A tryptophan, set on a helix near several other nonpolar residues, is the landmark of this site on an ABM domain-containing protein from Actinomycetes. Our binder is a 120-residue nanobody. Every structure here is computed, and so is every verdict on binding; nothing is measured.

The target: MANRLRIAVFYRAPETDPGAVERVYHEVSATMKGTAGLAGNELLHDVLDPAGYVVLSEWTDLAAFQAWDTSPGHRSTSPLDEFQDLDPARRKSFALWEVIAGY

The starting nanobody: DVQLVESGGGLVQAGGSLGLSCAASGTISNTNIMGWYRQAPGKQREMVATSNRGGNKYYADSAKGRFTISRDNAKNTVYLQMNSLKPEDTAVYYCNYEVRLGILGDEHYWGQGTQVTVSS

Structure prediction before any mutation:
């Protein structure tokens, strides 16, 4: 059995539009209803950095996420991509984890 | 497919200024990252400045305070204003266009480069 997958994508709101990530997140998430394998979708706001955000999604497994991530509709540019966190210290603007335990 | 045309390079004395521009054409995404990299002889190509369409910008430490990146999204053009130039800024400057392919993938397109030479 494949483990559940957690995906984090890191964004920054520009100073000139501090509500941009929140607004676009709601628009994008409205279009994701019914996506096969999508088990959760949350927006997190960094409590130590007012411009920092994470979209945290949960998927039934890696295969479901990869199928969605490479699908024609998603492989086109997502509106959230224009707010991608550009900080090179992070190396990647995303992270993937498998859930291997929980209570 | 994306084509990039840089312009604005040249020879300038130390302390001087130059402006670079890069126009992207072809199949342009509505969300992209454009920026400037440079490569001096015998060195690896390094990031100078990047900007996304949403207005986030990032500068290498060597460029902060002296260089300003800006974009005209209607023309798909990115600019680099370089002030207080030093001989160490001498390099070929490359325009870069990056587009995400989903969360995990990306594509990079590069211009042919424009020479910037700063004489002492």
């Amino acid at each position: 059995m494949a483990n559940r997958l957690r995906i984090a994508v890191f964004y920054r709101a520009p100073e000139t539009d501090p509500g941009a990530v929140e607004r676009v997140y709601h628009e994008v998430s409205a279009t994701m209803k019914g996506t096969a394998g999508l088990a959760g979708n949350e927006l997190l706001h960094d409590v130590l950095d007012p411009a920092g955000y994470v979209v945290l999604s949960e998927w039934t497994d890696l295969a479901a996420f990869q199928a969605w991530d490479t699908s024609p509709g998603h492989r086109s540019t997502s509106p959230l991509d224009e707010f991608q966190d550009l900080d090179p210290a992070r190396r990647k603007s995303f992270a993937l984890w498998e859930v291997i335990a929980g209570y | 497919d994306v084509q990039l045309v840089e312009s604005g390079g040249g020879l300038v004395q130390a302390g001087g200024s130059l402006g670079l521009s890069c126009a992207a054409s072809g199949t342009i995404s509505n969300t992209n990252i454009m920026g400037w990299y440079r490569q001096a002889p015998g060195k690896q190509r390094e990031m100078v400045a990047t900007s996304n369409r949403g207005g986030n910008k990032y500068y290498a430490d060597s460029a902060k305070g002296r260089f300003t990146i800006s974009r005209d999204n209607a023309k798909n053009t990115v600019y680099l204003q370089m002030n207080s130039l030093k001989p160490e800024d001498t390099a070929v400057y490359y325009c870069n266009y990056e587009v995400r392919l989903g969360i995990l993938g990306d594509e990079h397109y590069w211009g042919q480069g424009t020479q910037v030479t700063v004489s002492s």

Numbering runs sequentially along each chain. Mutations are always the binder's, while residues written like Trp68 are the target's unless marked otherwise. Each round modifies the incumbent, our best design so far.

Can asparagine 52 to aspartate, tyrosine 58 to methionine and isoleucine 103 to valine be regarded as beneficial? No, they are predicted to be very detrimental. The original CDR2 residues grip the stretch from Glu82 to Pro88, while the CDR3 isoleucine nestles among Val9, Phe65, Trp68, His74 and Phe94. The variant finds no reliable placement, so we cannot apportion blame.

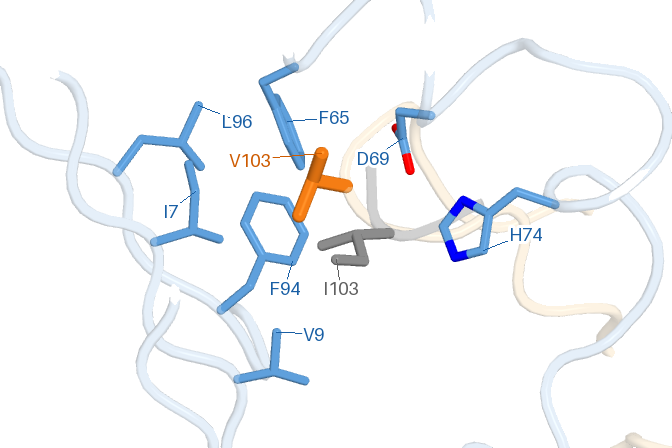
Isoleucine 103 to valine, overlaid on the earlier pose near Val9, Phe65 and Phe94, with the old side chain gray, the new orange and target residues blue. Throughout, dashed lines are the polar contacts of just the one model drawn; only those that persist from model to model count as bonds in the text.

Plainly, do tyrosine 58 to tryptophan and glycine 102 to serine help or harm? They help predicted binding. The larger ring keeps Leu86, Asp87 and Pro88 and adds Asp85. Serine hydrogen-bonds to Asp69, which glycine only grazed. Either could account for the gain, and both enter the incumbent.

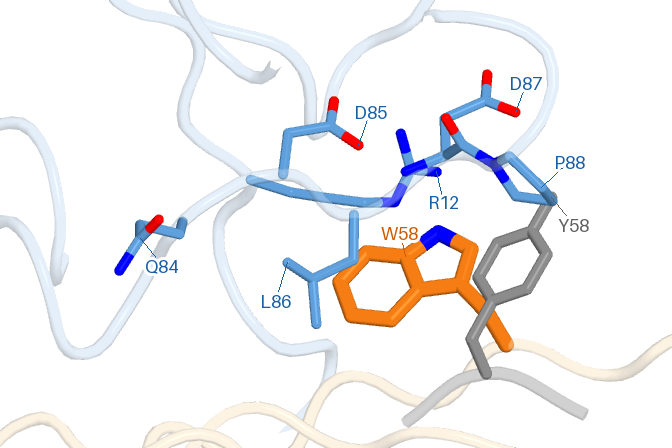
Tyrosine 58 to tryptophan, beside Asp85, Leu86, Asp87 and Pro88.

Any binding penalty from asparagine 56 to serine, arginine 100 to glutamate and serine 102 to tyrosine? Yes, a large predicted one. The pose shifts, and position 56 trades Arg12's backbone for Gln84's. Tyrosine forfeits the hydrogen bond to Asp69, and glutamate the salt bridge to Asp81, whose charge plausibly repels it.

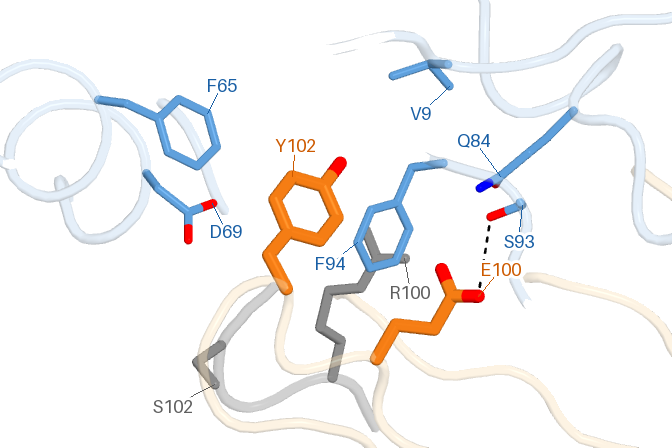
Arginine 100 to glutamate and serine 102 to tyrosine, with the old binder overlaid on the new pose near Asp69, Ser93 and Phe94.

With threonine 31 to asparagine, would the binder hold on more firmly? No, far less firmly, by prediction. In CDR1, threonine rests against Asp81 and Glu82. Asparagine hydrogen-bonds to Asp81, but leaves Glu82, and the binder's Arg100 loses its Asp81 salt bridge. New bonds elsewhere to Glu82 apparently cannot compensate.

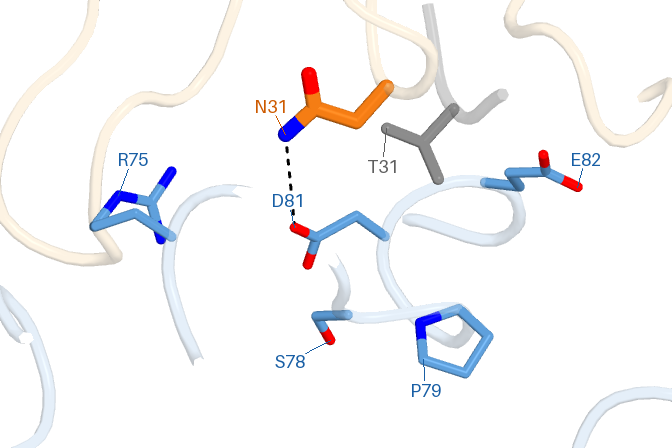
Threonine 31 to asparagine, near Asp81 and Glu82.

How does a variant with asparagine 52 to arginine, glycine 54 to alanine and leucine 104 to tryptophan rank against the incumbent? Far below in predicted binding. Arginine gives up Gln84's backbone for Asp81's, and alanine adds packing on Glu82. Tryptophan keeps only Leu96, losing leucine's contacts with Phe65, Phe94 and Asp69. It may be too bulky, though nothing isolates it.

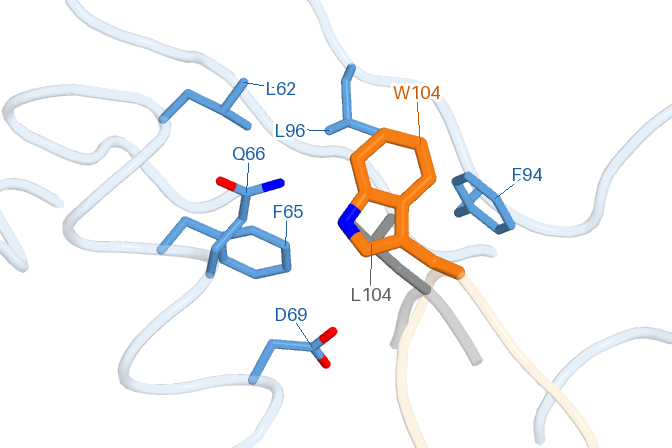
Leucine 104 to tryptophan, with Phe65, Phe94 and Leu96.

Are threonine 50 to valine, serine 102 to proline and leucine 104 to proline beneficial? No, the prediction is detrimental. Valine, in CDR2, gains packing on Leu86, but the pose moves, position 102 loses its Asp69 hydrogen bond, and position 104 loses steady contact altogether. Proline has neither a hydroxyl nor a backbone NH to donate, which may explain this.

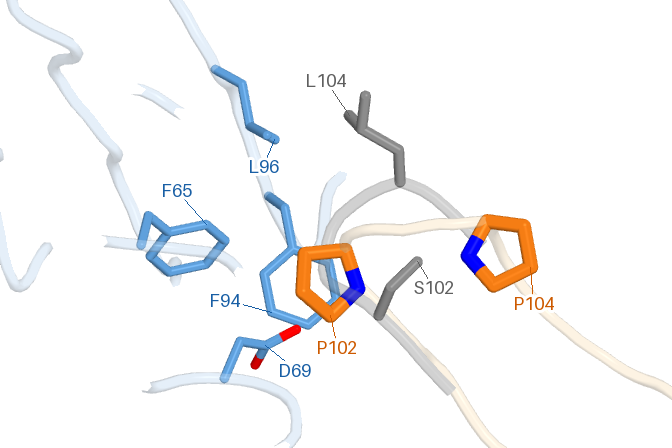
Serine 102 and leucine 104 to proline, with the old binder overlaid on the new pose near Phe65, Asp69 and Phe94.

Do arginine 53 to tyrosine, serine 102 to isoleucine and leucine 104 to proline help or harm? They greatly harm predicted binding. No dependable pose emerges to inspect. The replaced residues supplied packing on Glu82, two bonds to Asp69 and leucine's nonpolar contacts, perhaps too much to disturb together.

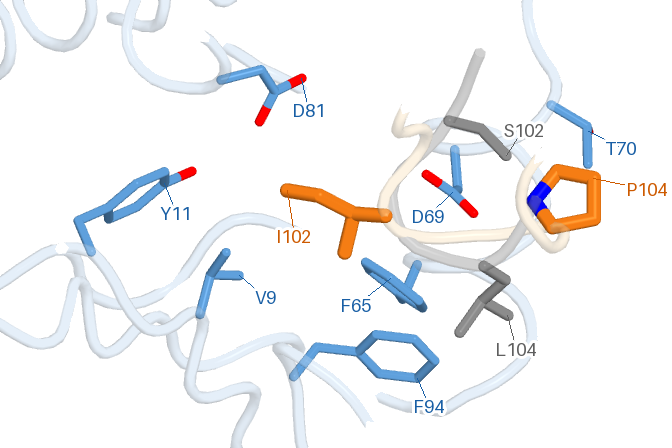
Serine 102 to isoleucine and leucine 104 to proline, overlaid on the earlier pose near Phe65, Asp69 and Phe94.

Is there a penalty for isoleucine 33 to alanine? None; it is a predicted bonus. This CDR1 isoleucine lies against Gln84 and Leu86, whereas alanine just brushes Leu86. However, the binder's Thr50 now packs on Leu86, and its Asn52 regains a bond to Glu82's backbone. Less bulk may let CDR2 settle. The alanine stays.

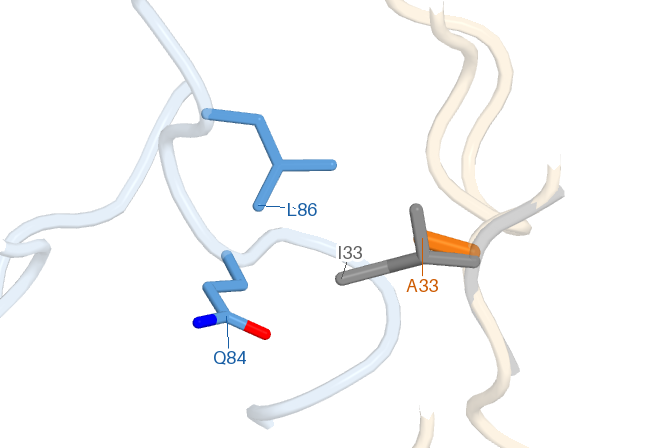
Isoleucine 33 to alanine, facing Gln84 and Leu86.

Would isoleucine 103 to asparagine with leucine 104 to phenylalanine give a firmer hold? No, a far weaker one is expected. The pose shifts, and of all the nonpolar residues this pair touched, only Phe65 remains in contact. A polar amide probably suits that greasy pocket poorly, and phenylalanine packs only on Asp69.

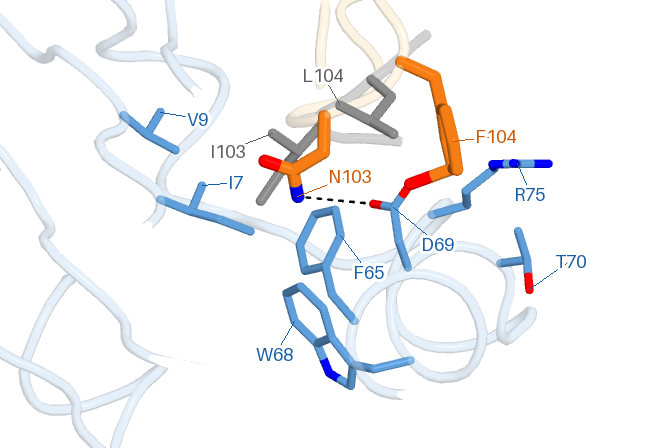
Isoleucine 103 to asparagine and leucine 104 to phenylalanine, near Phe65, Trp68 and Asp69.

Where does leucine 101 to phenylalanine rank? Below the incumbent in predicted binding. This CDR3 position hardly meets the target, skimming His74 before and Asp69 after. The binder's neighbouring Arg100 loses its Asp81 salt bridge, so the cost may be indirect.

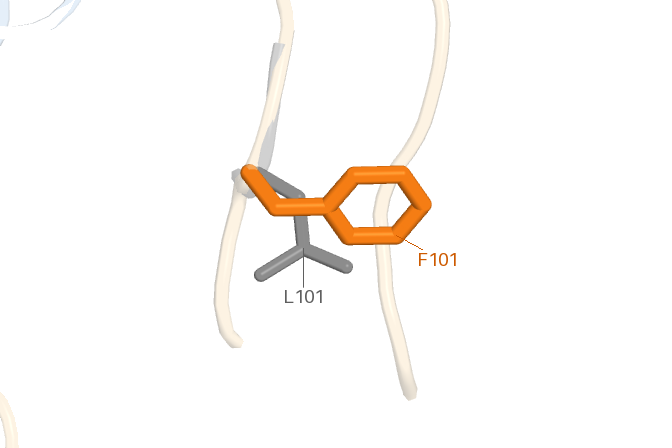
Leucine 101 to phenylalanine, with no target residue near enough to draw.

Can threonine 31 to asparagine be called beneficial in the present incumbent? No, it is computed to be detrimental. Threonine's packing on Asp81 and Glu82 disappears, and asparagine finds no lasting partner. Both solo tests suggest that the compact, branched side chain fits better.

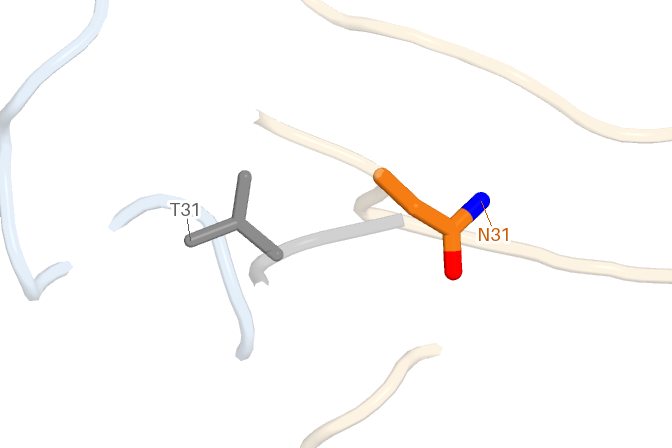
Threonine 31 to asparagine, with the old binder overlaid on the new pose and no target residue near enough to draw.

Does threonine 31 to asparagine help or harm alongside glutamate 98 to phenylalanine? The pair badly harms predicted binding. Phenylalanine, in CDR3, packs on Leu86, which glutamate scarcely reached. But the pose shifts, and the binder's Asn31 and Asn52 end up without packing on Glu82. Crowding near Leu86 may contribute.

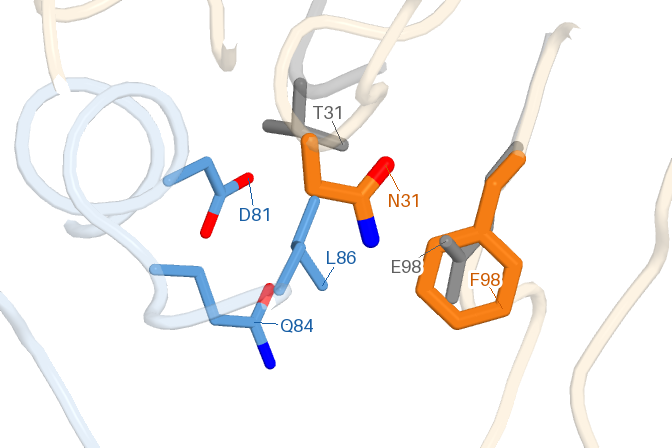
Threonine 31 to asparagine and glutamate 98 to phenylalanine, with the old binder overlaid on the new pose near Asp81, Gln84 and Leu86.

Any penalty from arginine 53 to lysine, asparagine 56 to glycine and isoleucine 103 to phenylalanine? Yes, a heavy one in the model. Lysine still packs on Glu82, and phenylalanine retains the pocket contacts except His74. Glycine loses Arg12 entirely, and the binder's Thr31 lets go of Asp81 and Glu82. The damage may therefore lie outside the pocket.

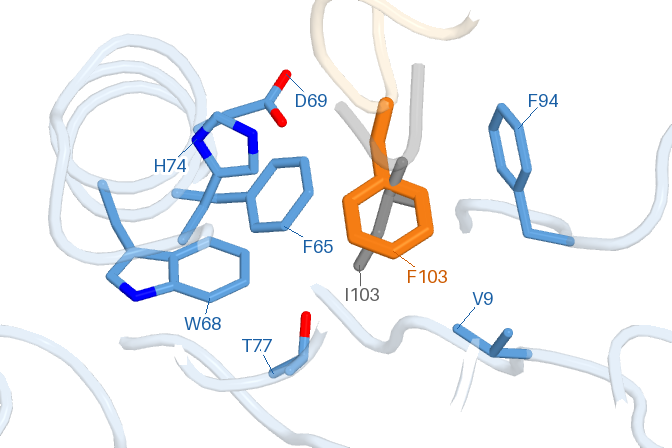
Isoleucine 103 to phenylalanine, among Val9, Phe65, Trp68 and Phe94.

Given glycine 54 to alanine, leucine 101 to phenylalanine and glycine 105 to glutamate, would the binder hold more firmly? Yes, more firmly, the model predicts. Alanine keeps the backbone bond to Glu82 and adds packing on Pro14, Glu82 and Phe83. Glutamate gives an idle CDR3 position a salt bridge to Arg75, although the binder's Arg100 loses its own. Phenylalanine remains peripheral and hurt when tried alone, so the other two are likelier contributors. All three carry forward.

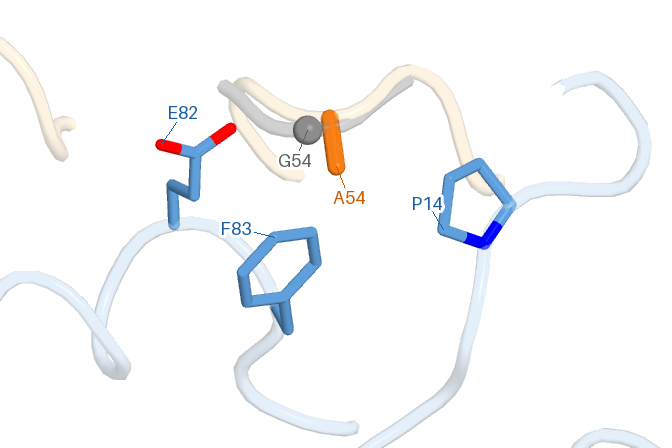
Glycine 54 to alanine, beside Pro14, Glu82 and Phe83.

How should serine 29 to asparagine rank? About level with the incumbent in predicted binding. This CDR1 serine only skirts Thr77, and asparagine makes no consistent contact. Elsewhere, gains and losses of packing seem to cancel. The incumbent stands.

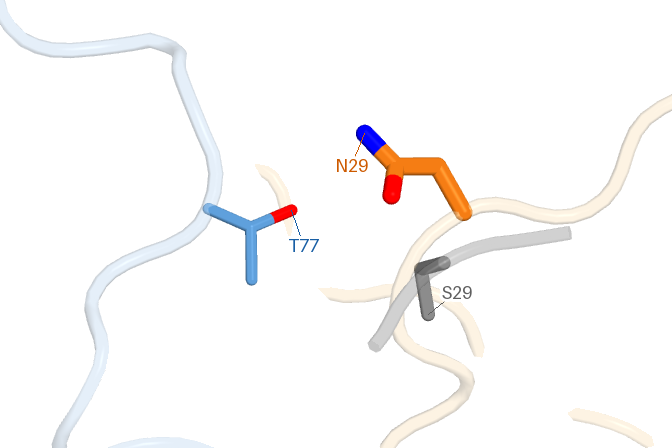
Serine 29 to asparagine, near Thr77.

Are tryptophan 58 to glutamine and isoleucine 103 to leucine beneficial? No, they are predicted to be strongly detrimental. Glutamine hydrogen-bonds to Asp85 and Leu86's backbone but loses the ring's packing on Arg12 and Asp85. Leucine misses Ile7 and Trp68, both reached by isoleucine. Shape may matter at either position.

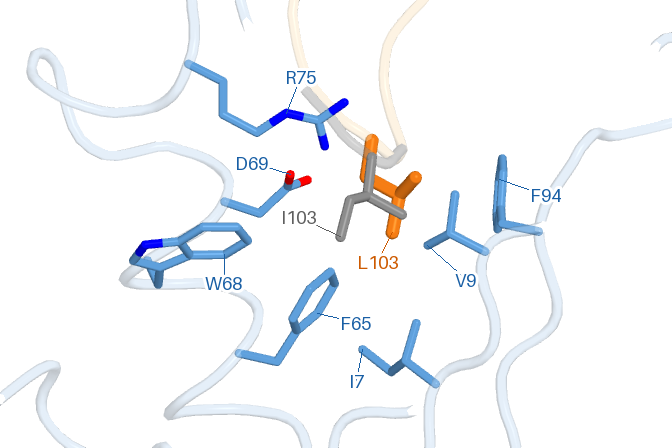
Tryptophan 58 to glutamine and isoleucine 103 to leucine are this round's mutations, and the latter is shown near Ile7, Phe65 and Trp68.

The best design comes from round 14, with a confidently modelled interface and far better predicted binding than the start: DVQLVESGGGLVQAGGSLGLSCAASGTISNTNAMGWYRQAPGKQREMVATSNRAGNKWYADSAKGRFTISRDNAKNTVYLQMNSLKPEDTAVYYCNYEVRFSILEDEHYWGQGTQVTVSS

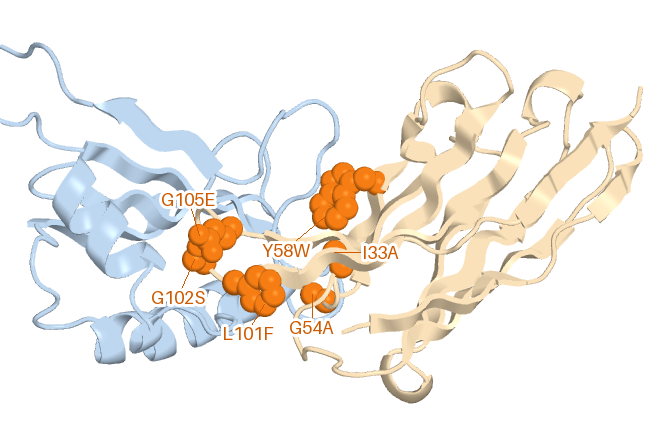
The final complex, with the target pale blue, the binder pale orange and side chains that differ from the start as orange spheres.

So what does this target want? The predictions favor the binder's Ile103 and Leu104 filling the nonpolar surface around Phe65, Trp68 and Phe94, with their backbone and a small hydroxyl at position 102 bonding to Asp69. In CDR2 they favor a broad ring at 58 against Asp85 through Pro88, asparagines at 52 and 56 bonding to target backbone, and alanine at 54. Around these, they favor threonine at 31, a small residue at 33, arginine at 100 beside Asp81, and an acid at 105 facing Arg75.

They argue against asparagine at 31 and, from combined mutations only, against prolines at 102 and 104, large rings at 104, and any tested replacement of the isoleucine at 103.